# Fitting a minibinder to Immunity protein 26

A tyrosine ends the chain of Immunity protein 26, offering a binder an aromatic ring and polar groups to grip. It borders a site made of strands, loops and a short helix, which we approach with a 70-residue, three-helix minibinder.

Target sequence: MIDPADIRIGNYVWYYDYNMIEQAFQVEGIYNGYLYNTSLPQSKITLQKANPCILDLDLLRSFGFLAGDPAYQEDPDMYSLKYNRISSVHVKYSNHIFQPHTDSPIGLVPYGLPLVHVHQLQNWYHALTRDELEALY

Starting binder: SIAIAAILLLRQLKRGGPEQLAAFRRSYREFVRRHPEETRAVIERWRERRGDDPYARLVVDELARLLEEA

A model of the two together, with the target as the first chain:
């Protein structure tokens, strides 16, 4: 069950459609216990029927994160996304845990709580950059 | 965005869920009609980045088919 305090417009969740098939749902509106997206045949779902999308490497990569950046070659598990000419955000994937990292004088260090769900990744990225993640890959 | 829906379909196809392709088609036909530029962008990028994954090719083919209907 998704905590209503943790969901924002733009977040990705999923639900079972009328045929019990998993369907993605991007939140376009939130009102009175419902999530809305008018581009889908099921244009609203109750919050109780929404399921968090579990983050995995394929989803992380689809948002443009890449490991093996030469600037961070000391840790091949470090995934980074450049969001302007000089700045990146970083998530380390190790032991099935996605741990945000930040720059420090001693290199990249863990910062904040692990990310488990796609909407947590989205909200973390927005908080750091003021931009929205794009899932293009 | 249709990219996340495409990734979920990809995960379902790898698990051996053949009816998922038909369900995706029913659910996203209208979205593709209303957002053709976004759909085309996903197709192009998946062909570049996921071209050697046969399941990704099935997803791309379905998106392209929906785009042609639009």
């Amino acid at each position: 069950m998704i905590d209503p305090a943790d969901i924002r417009i733009g977040n990705y969740v999923w639900y079972y459609d009328y045929n019990m098939i998993e369907q993605a749902f991007q939140v376009e509106g939130i009102y009175n216990g419902y999530l809305y997206n008018t581009s889908l045949p099921q244009s609203k779902i109750t919050l109780q029927k929404a399921n968090p999308c579990i983050l995995d490497l394929d989803l992380l990569r689809s948002f443009g994160f890449l490991a093996g950046d030469p600037a961070y070659q000391e840790d091949p598990d470090m995934y980074s996304l450049k969001y302007n000419r000089i700045s990146s955000v970083h998530v380390k994937y190790s032991n099935h845990i996605f741990q945000p990292h930040t720059d420090s004088p001693i290199g990249l260090v863990p910062y904040g709580l692990p990310l488990v769900h796609v909407h947590q990744l989205q909200n973390w990225y927005h908080a750091l950059t003021r931009d929205e993640l794009e899932a293009l890959y | 965005s249709i990219a996340i829906a495409a990734i979920l379909l990809l995960r379902q196809l790898k698990r051996g869920g053949p009816e998922q392709l038909a369900a995706f088609r029913r659910s996203y036909r209208e979205f593709v009609r209303r957002h053709p530029e976004e759909t085309r962008a996903v197709i192009e990028r998946w062909r570049e980045r996921r071209g050697d994954d046969p399941y990704a090719r099935l997803v791309v083919d379905e998106l392209a088919r929906l785009l042609e209907e639009a």

Every complex here is modelled, and every binding outcome is a prediction rather than a measurement. Each step makes replacements in the best binder so far, the working design, and is compared with it.

## Step 1: Q20P

Problem: Binder Gln20, in helix 2, rests against target Ile21. Does Q20P leave predicted binding unchanged?

Solution: No, it goes up, and Q20P joins the working design. Pro20 makes no lasting target contact, while binder Arg49 gains a hydrogen bond to target Tyr137. Proline may steady the start of the helix.

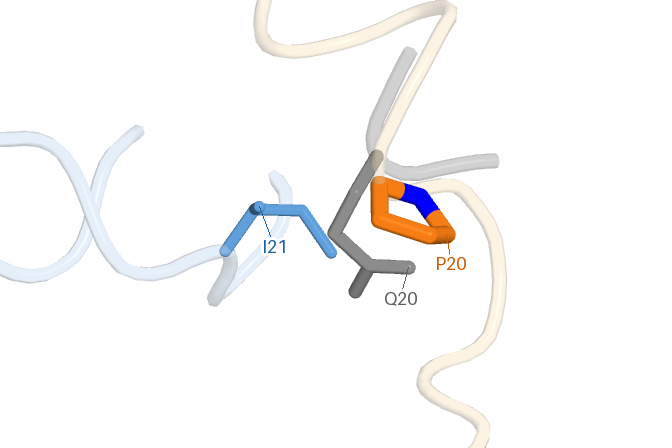
Q20P beside target Ile21, with the old side chain gray, the new one orange and target residues blue. Throughout, dashed lines are the polar contacts of just the one model drawn; the text goes by what most predictions agree on, which may be fewer bonds.

## Step 2: A5K and Q12M

Problem: In binder helix 1, Ala5 grazes target Ala24 and Gln12 lies against target Glu22. Do A5K and Q12M favour binding or disfavour it?

Solution: They strongly disfavour it in the prediction and are dropped. The model cannot place this binder reliably. Lysine may crowd the interface, or methionine may suit the acidic neighbour poorly.

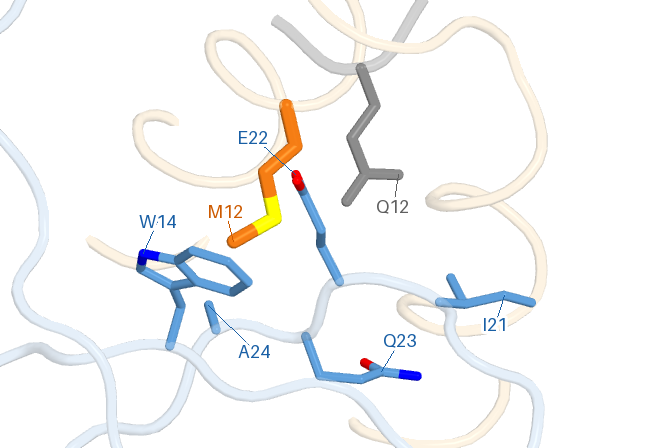
Q12M near target Trp14, Glu22 and Ala24.

## Step 3: R26A

Problem: Binder Arg26, in helix 2, only brushes target Asn19 and Pro41. Is the R26A variant a poorer binder than the working design?

Solution: No, it is predicted to be about equivalent, and Arg26 stays. Alanine still skims target Pro41, so the long, charged side chain seems to add little.

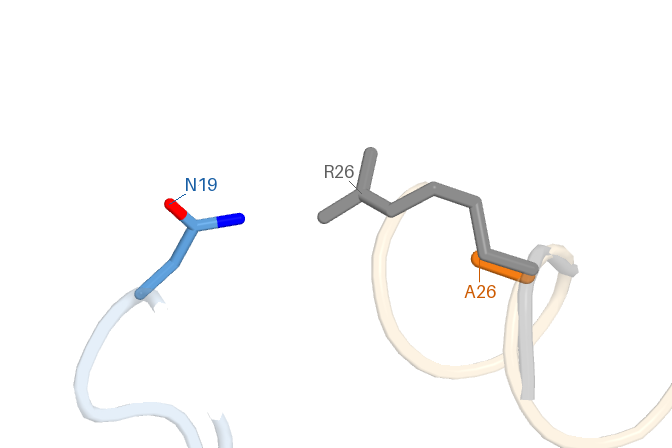
R26A beside target Asn19.

## Step 4: Q12Y and R50N

Problem: Binder Gln12 touches target Glu22, and Arg50, in the loop after binder helix 3, forms a salt bridge with target Asp58. Should we prioritize Q12Y with R50N?

Solution: No, predicted binding falls sharply, so we discard them. Tyr12 hydrogen-bonds to target Glu22, but Asn50 loses touch with the target, and binder Phe31, Arg34 and Trp46 shed contacts. The missing charge pair is a plausible cause, though neither replacement is isolated.

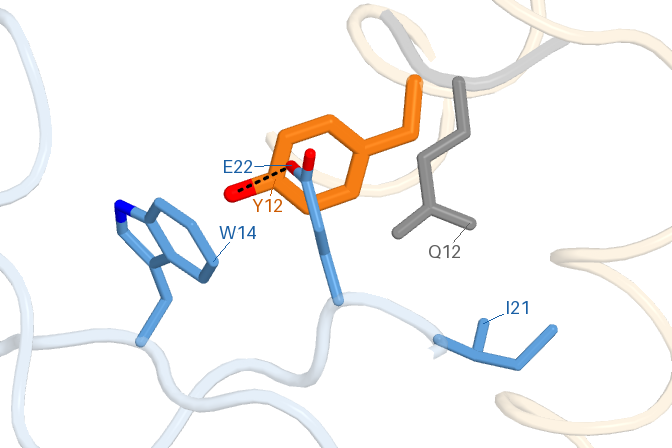
Q12Y near target Trp14, Ile21 and Glu22.

## Step 5: R26D and F31L

Problem: In binder helix 2, Arg26 skims target Asn19 and Pro41, while Phe31 leans on target Ser39. Is there any binding benefit from R26D with F31L?

Solution: Neither benefit nor harm is evident in the prediction, and the working design stands. Asp26 hydrogen-bonds to target Tyr18 and Asn19, and binder Ser27 gains hydrogen bonds too. Leu31 disengages and the binder's N-terminal end loses contacts, so gains and losses may cancel.

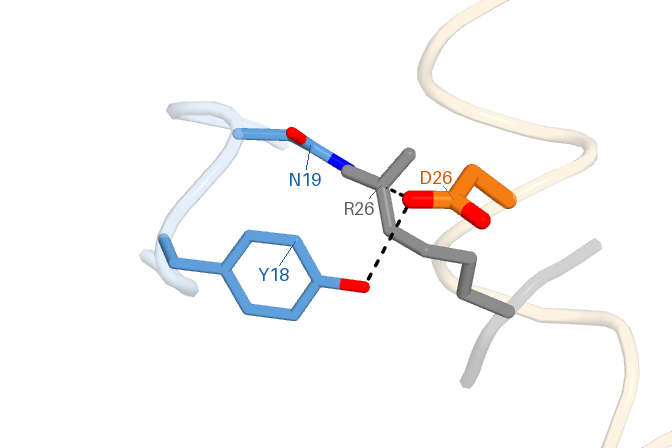
R26D beside target Tyr18 and Asn19.

## Step 6: V42M and W46M

Problem: In binder helix 3, Val42 has no regular target partner, while Trp46 presses on target Tyr137 and hydrogen-bonds to its backbone. Do V42M and W46M leave predicted binding unchanged?

Solution: No, it goes down, and both are dropped. Met42 reaches target Tyr137, but Met46 disengages. Methionine lacks tryptophan's broad ring and hydrogen-bond donor, which may explain the loss.

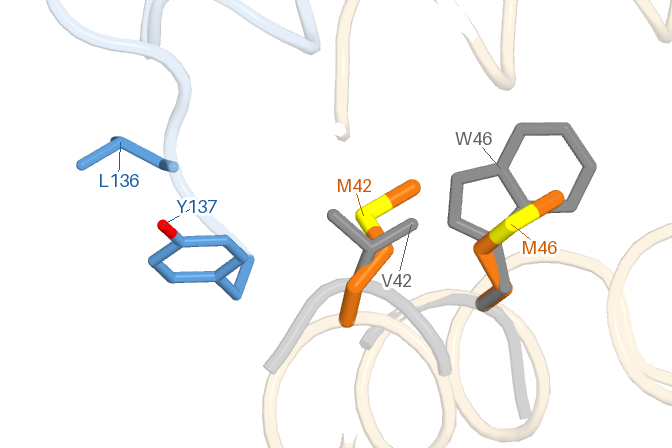
W46M and V42M near target Leu136 and Tyr137.

## Step 7: A23Q and R50A

Problem: Binder Ala23, in helix 2, sits against target Ile21, and binder Arg50 pairs with target Asp58. Do A23Q and R50A favour binding or disfavour it?

Solution: The model disfavours them heavily, so neither is kept. No dependable placement emerges. Alanine cannot form the salt bridge, and glutamine may also be too large for its spot.

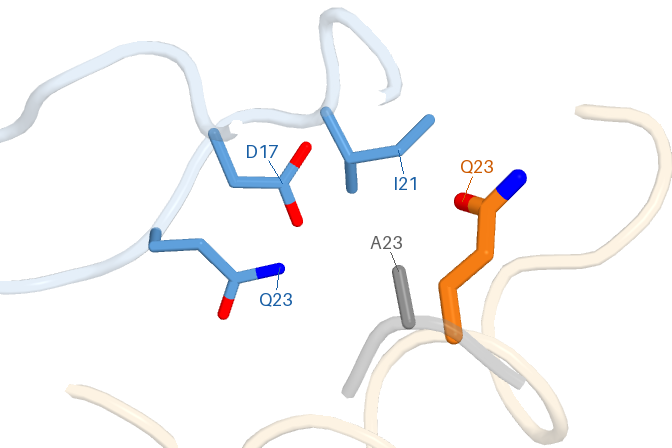
A23Q near target Asp17, Ile21 and Gln23.

## Step 8: F31Y and R50L

Problem: Binder Phe31 contacts target Ser39, and binder Arg50 bridges to target Asp58. Is the variant with F31Y and R50L a poorer binder?

Solution: Yes, it is predicted to be poorer, and we set it aside. Tyr31 preserves the contact with target Ser39, whereas Leu50 finds no partner. Suspicion falls on leucine, which offers an aspartate no opposite charge.

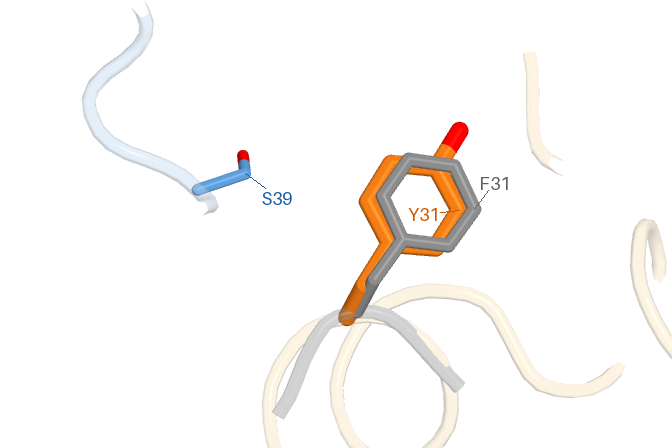
F31Y beside target Ser39.

## Step 9: I7Y and A41R

Problem: Binder Ile7, in helix 1, touches target Leu59, while binder Ala41, in helix 3, makes no persistent contact. Should we prioritize I7Y with A41R?

Solution: Yes, predicted binding rises greatly, and both enter the working design. Tyr7 lies against target Asp56, Asp58 and Leu59 and hydrogen-bonds to Asp56. A ring with a polar tip suits this oily and acidic patch. Arg41 stays disengaged, making tyrosine the likelier contributor, though it is not tested alone.

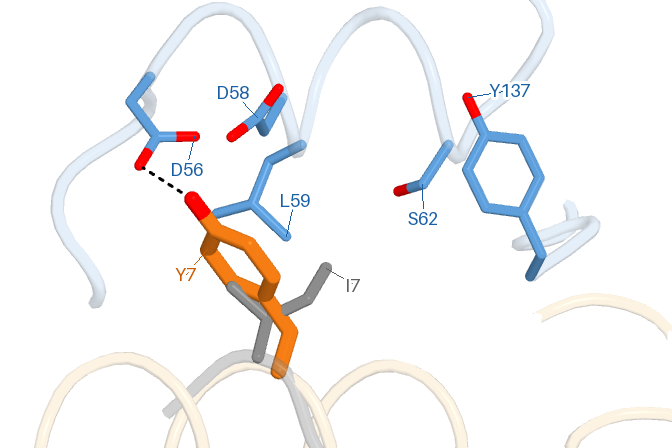
I7Y among target Asp56, Asp58 and Leu59.

## Step 10: A3F and R45A

Problem: Binder Ala3, in helix 1, and Arg45, in helix 3, both touch target Tyr137. Is there any binding benefit from A3F with R45A?

Solution: Yes, a predicted benefit, and both are carried forward. Phe3 spreads across target Ala135, Leu136 and Tyr137, while Ala45 still meets Tyr137. The ring may cover this hydrophobic tail better, with alanine leaving it room.

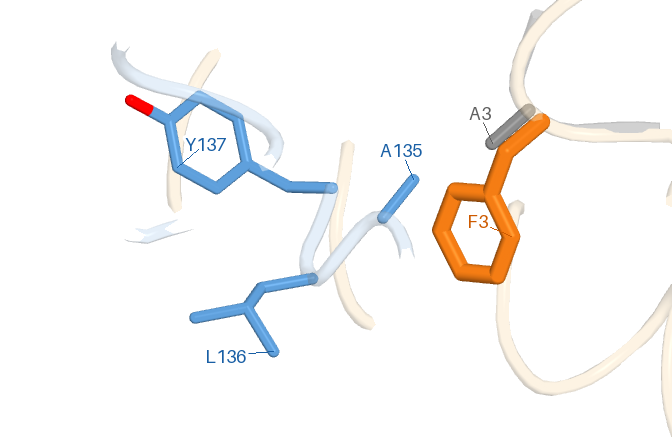
A3F against target Ala135, Leu136 and Tyr137.

## Step 11: L9F and A45R

Problem: Binder Leu9, in helix 1, has no stable target contact, and binder Ala45 adjoins target Tyr137. Do L9F and A45R leave predicted binding unchanged?

Solution: No, it drops steeply, and neither is kept. The binder's position becomes uncertain, so contacts cannot tell us which larger side chain is responsible.

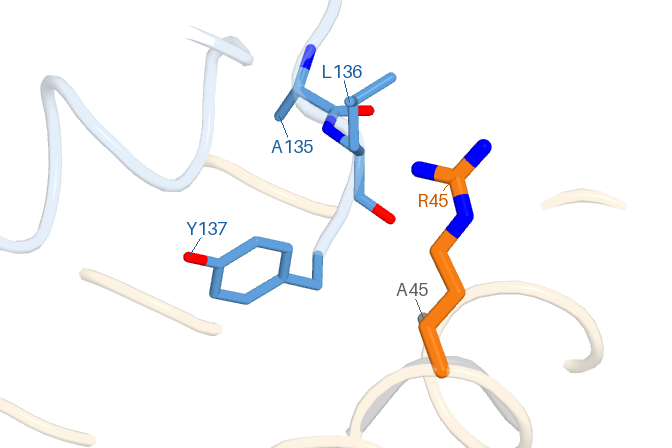
A45R near target Ala135, Leu136 and Tyr137, with the variant laid onto the earlier design's pose.

## Step 12: R50Y

Problem: Binder Arg50 now rests on target Tyr137 as well as pairing with target Asp58. Does R50Y favour binding or disfavour it?

Solution: It strongly disfavours predicted binding, so Arg50 stays. Tyr50 hardly reaches target Asp58, and binder Trp46 loses its hold on target Tyr137. This lone replacement suggests that arginine's charge and reach anchor this end of the interface.

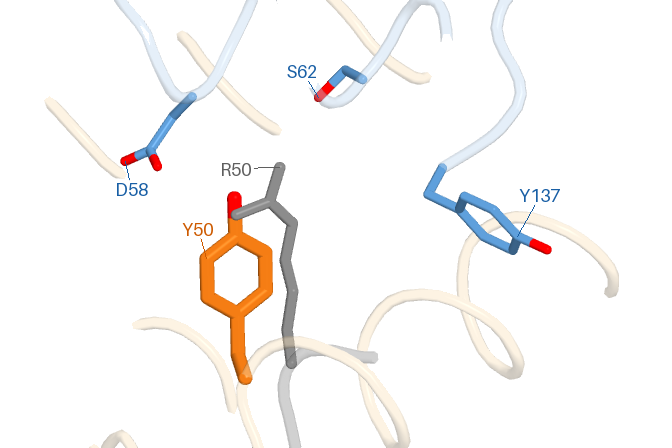
R50Y near target Asp58, Ser62 and Tyr137.

## Step 13: A5S and R50Y

Problem: Binder Ala5 lightly touches target Ala24, and binder Arg50 engages target Asp58 and Tyr137. Is the variant with A5S and R50Y a poorer binder?

Solution: Yes, far poorer in the prediction, and it is dropped. Ser5 hydrogen-bonds to the backbone of target Ala24, and Tyr50 to target Asp58. However, the binder shifts and its Tyr7 loses the hydrogen bond to target Asp56. Neutral hydrogen bonds apparently cannot stand in for the salt bridge.

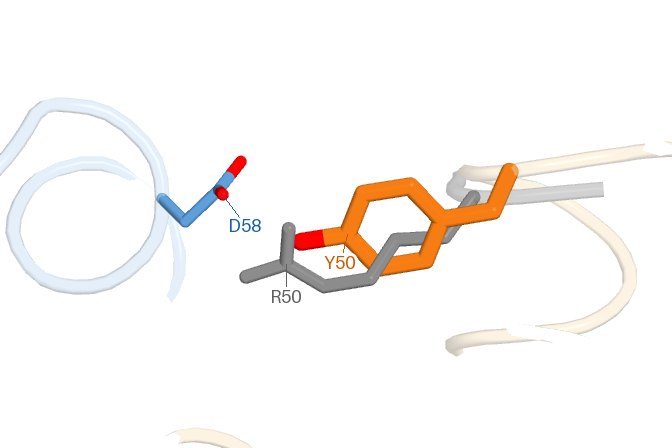
R50Y beside target Asp58, with the old binder laid onto the new pose.

## Step 14: A45R

Problem: Binder Ala45 sits against target Tyr137. Should we prioritize A45R by itself?

Solution: No, predicted binding falls, and alanine remains. Arg45 keeps that contact and hydrogen-bonds to the backbone of target Leu136, while binder Leu8 leaves target Cys53. Arginine's bulk may unsettle the fit, which suggests that R45A contributed in step 10.

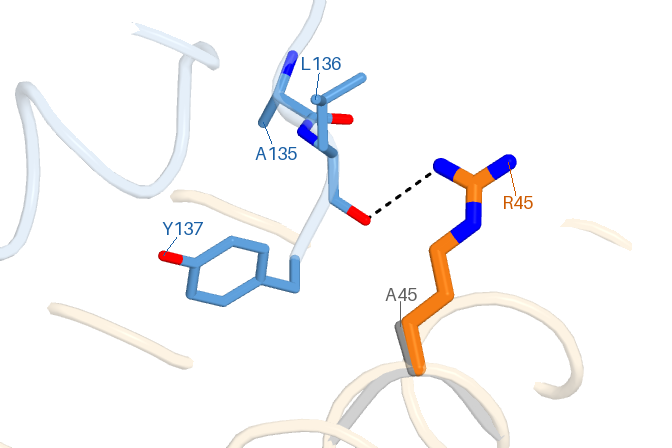
A45R near target Ala135, Leu136 and Tyr137.

## Step 15: L9F and R26D

Problem: Binder Leu9 has no regular target partner, and binder Arg26 grazes target Tyr18, Asn19 and Pro41. Is there any binding benefit from L9F with R26D?

Solution: None; the pair is a predicted liability and is discarded. Phe9 stays clear of the target, and Asp26 merely brushes target Pro41. The contacts do not explain the decline.

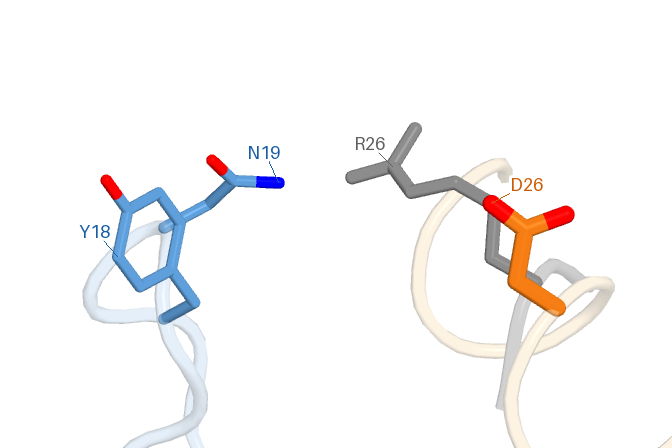
R26D near target Tyr18 and Asn19.

## Step 16: R26D

Problem: Binder Arg26 lies at the fringe of target Tyr18, Asn19 and Pro41. Does R26D alone leave predicted binding unchanged?

Solution: Yes, essentially unchanged, and the working design stands. Asp26 only skims target Pro41. Tolerance of a reversed charge suggests a peripheral position, and points to L9F as the liability in step 15.

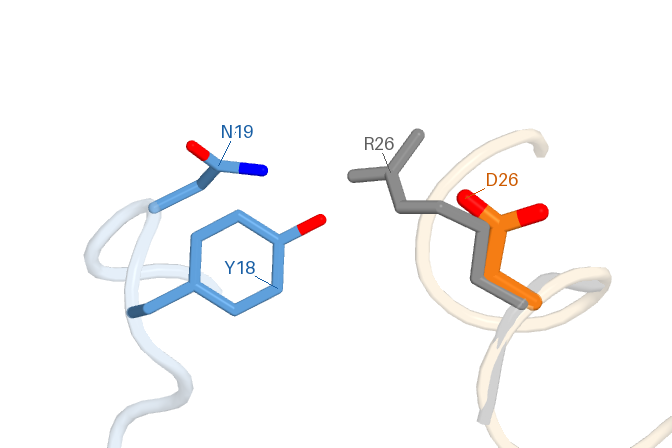
R26D beside target Tyr18 and Asn19.

## Step 17: R26D and A45R

Problem: Binder Arg26 brushes target Tyr18, Asn19 and Pro41, and binder Ala45 meets target Tyr137. Do R26D and A45R together favour binding or disfavour it?

Solution: They markedly disfavour predicted binding and are dropped. Asp26 stays marginal. Arg45 lies against target Leu136 and Tyr137, while binder Phe3 loses Leu136, suggesting competition for the tail. Why the pair fares worse than A45R alone is unclear.

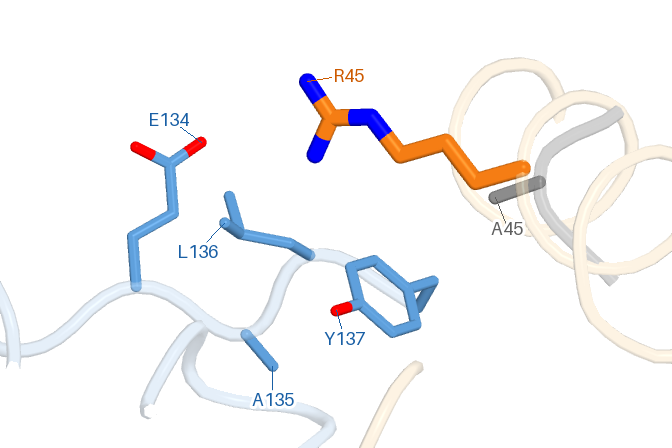
A45R near target Glu134, Ala135, Leu136 and Tyr137.

## What this target wants

The best design comes from step 10 and carries A3F, I7Y, Q20P, A41R and R45A. Its modelled interface is confident, and it is predicted to bind far better than the starting binder.

Final binder: SIFIAAYLLLRQLKRGGPEPLAAFRRSYREFVRRHPEETRRVIEAWRERRGDDPYARLVVDELARLLEEA

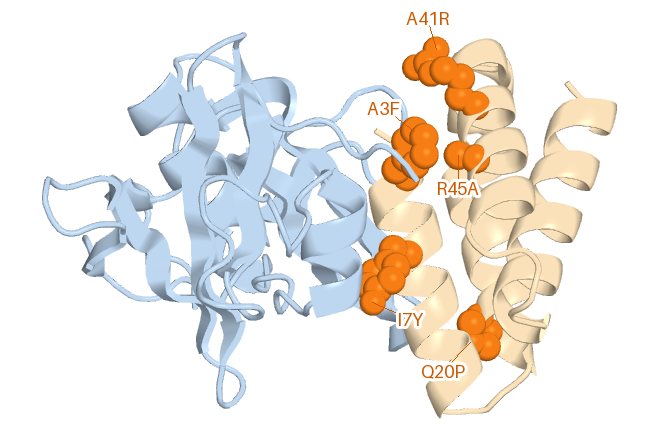
The final complex, with the target pale blue, the binder pale orange and side chains that differ from the start as orange spheres.

Around the target's acidic patch, the predictions favour binder Arg50 paired with Asp58, and binder Tyr7 covering Leu59 while hydrogen-bonding to Asp56. Around the target's tail, they favour aromatic rings at binder positions 3 and 46, with a small residue at 45. Of these five positions, only 45 and 50 are tested singly.

The modelled interface also rests on binder Ile4 and Leu8 for hydrophobic packing, and on binder Arg11 and Arg15 for salt bridges to target Asp56 and Glu22. The predictions favour proline at binder position 20, while position 26 tolerates alanine or aspartate.

They argue against replacing binder Arg50, restoring arginine at 45 and, less directly, putting phenylalanine at 9 or methionine at 46. On this target, a new hydrogen bond is a poor predicted trade if it disturbs the existing anchors.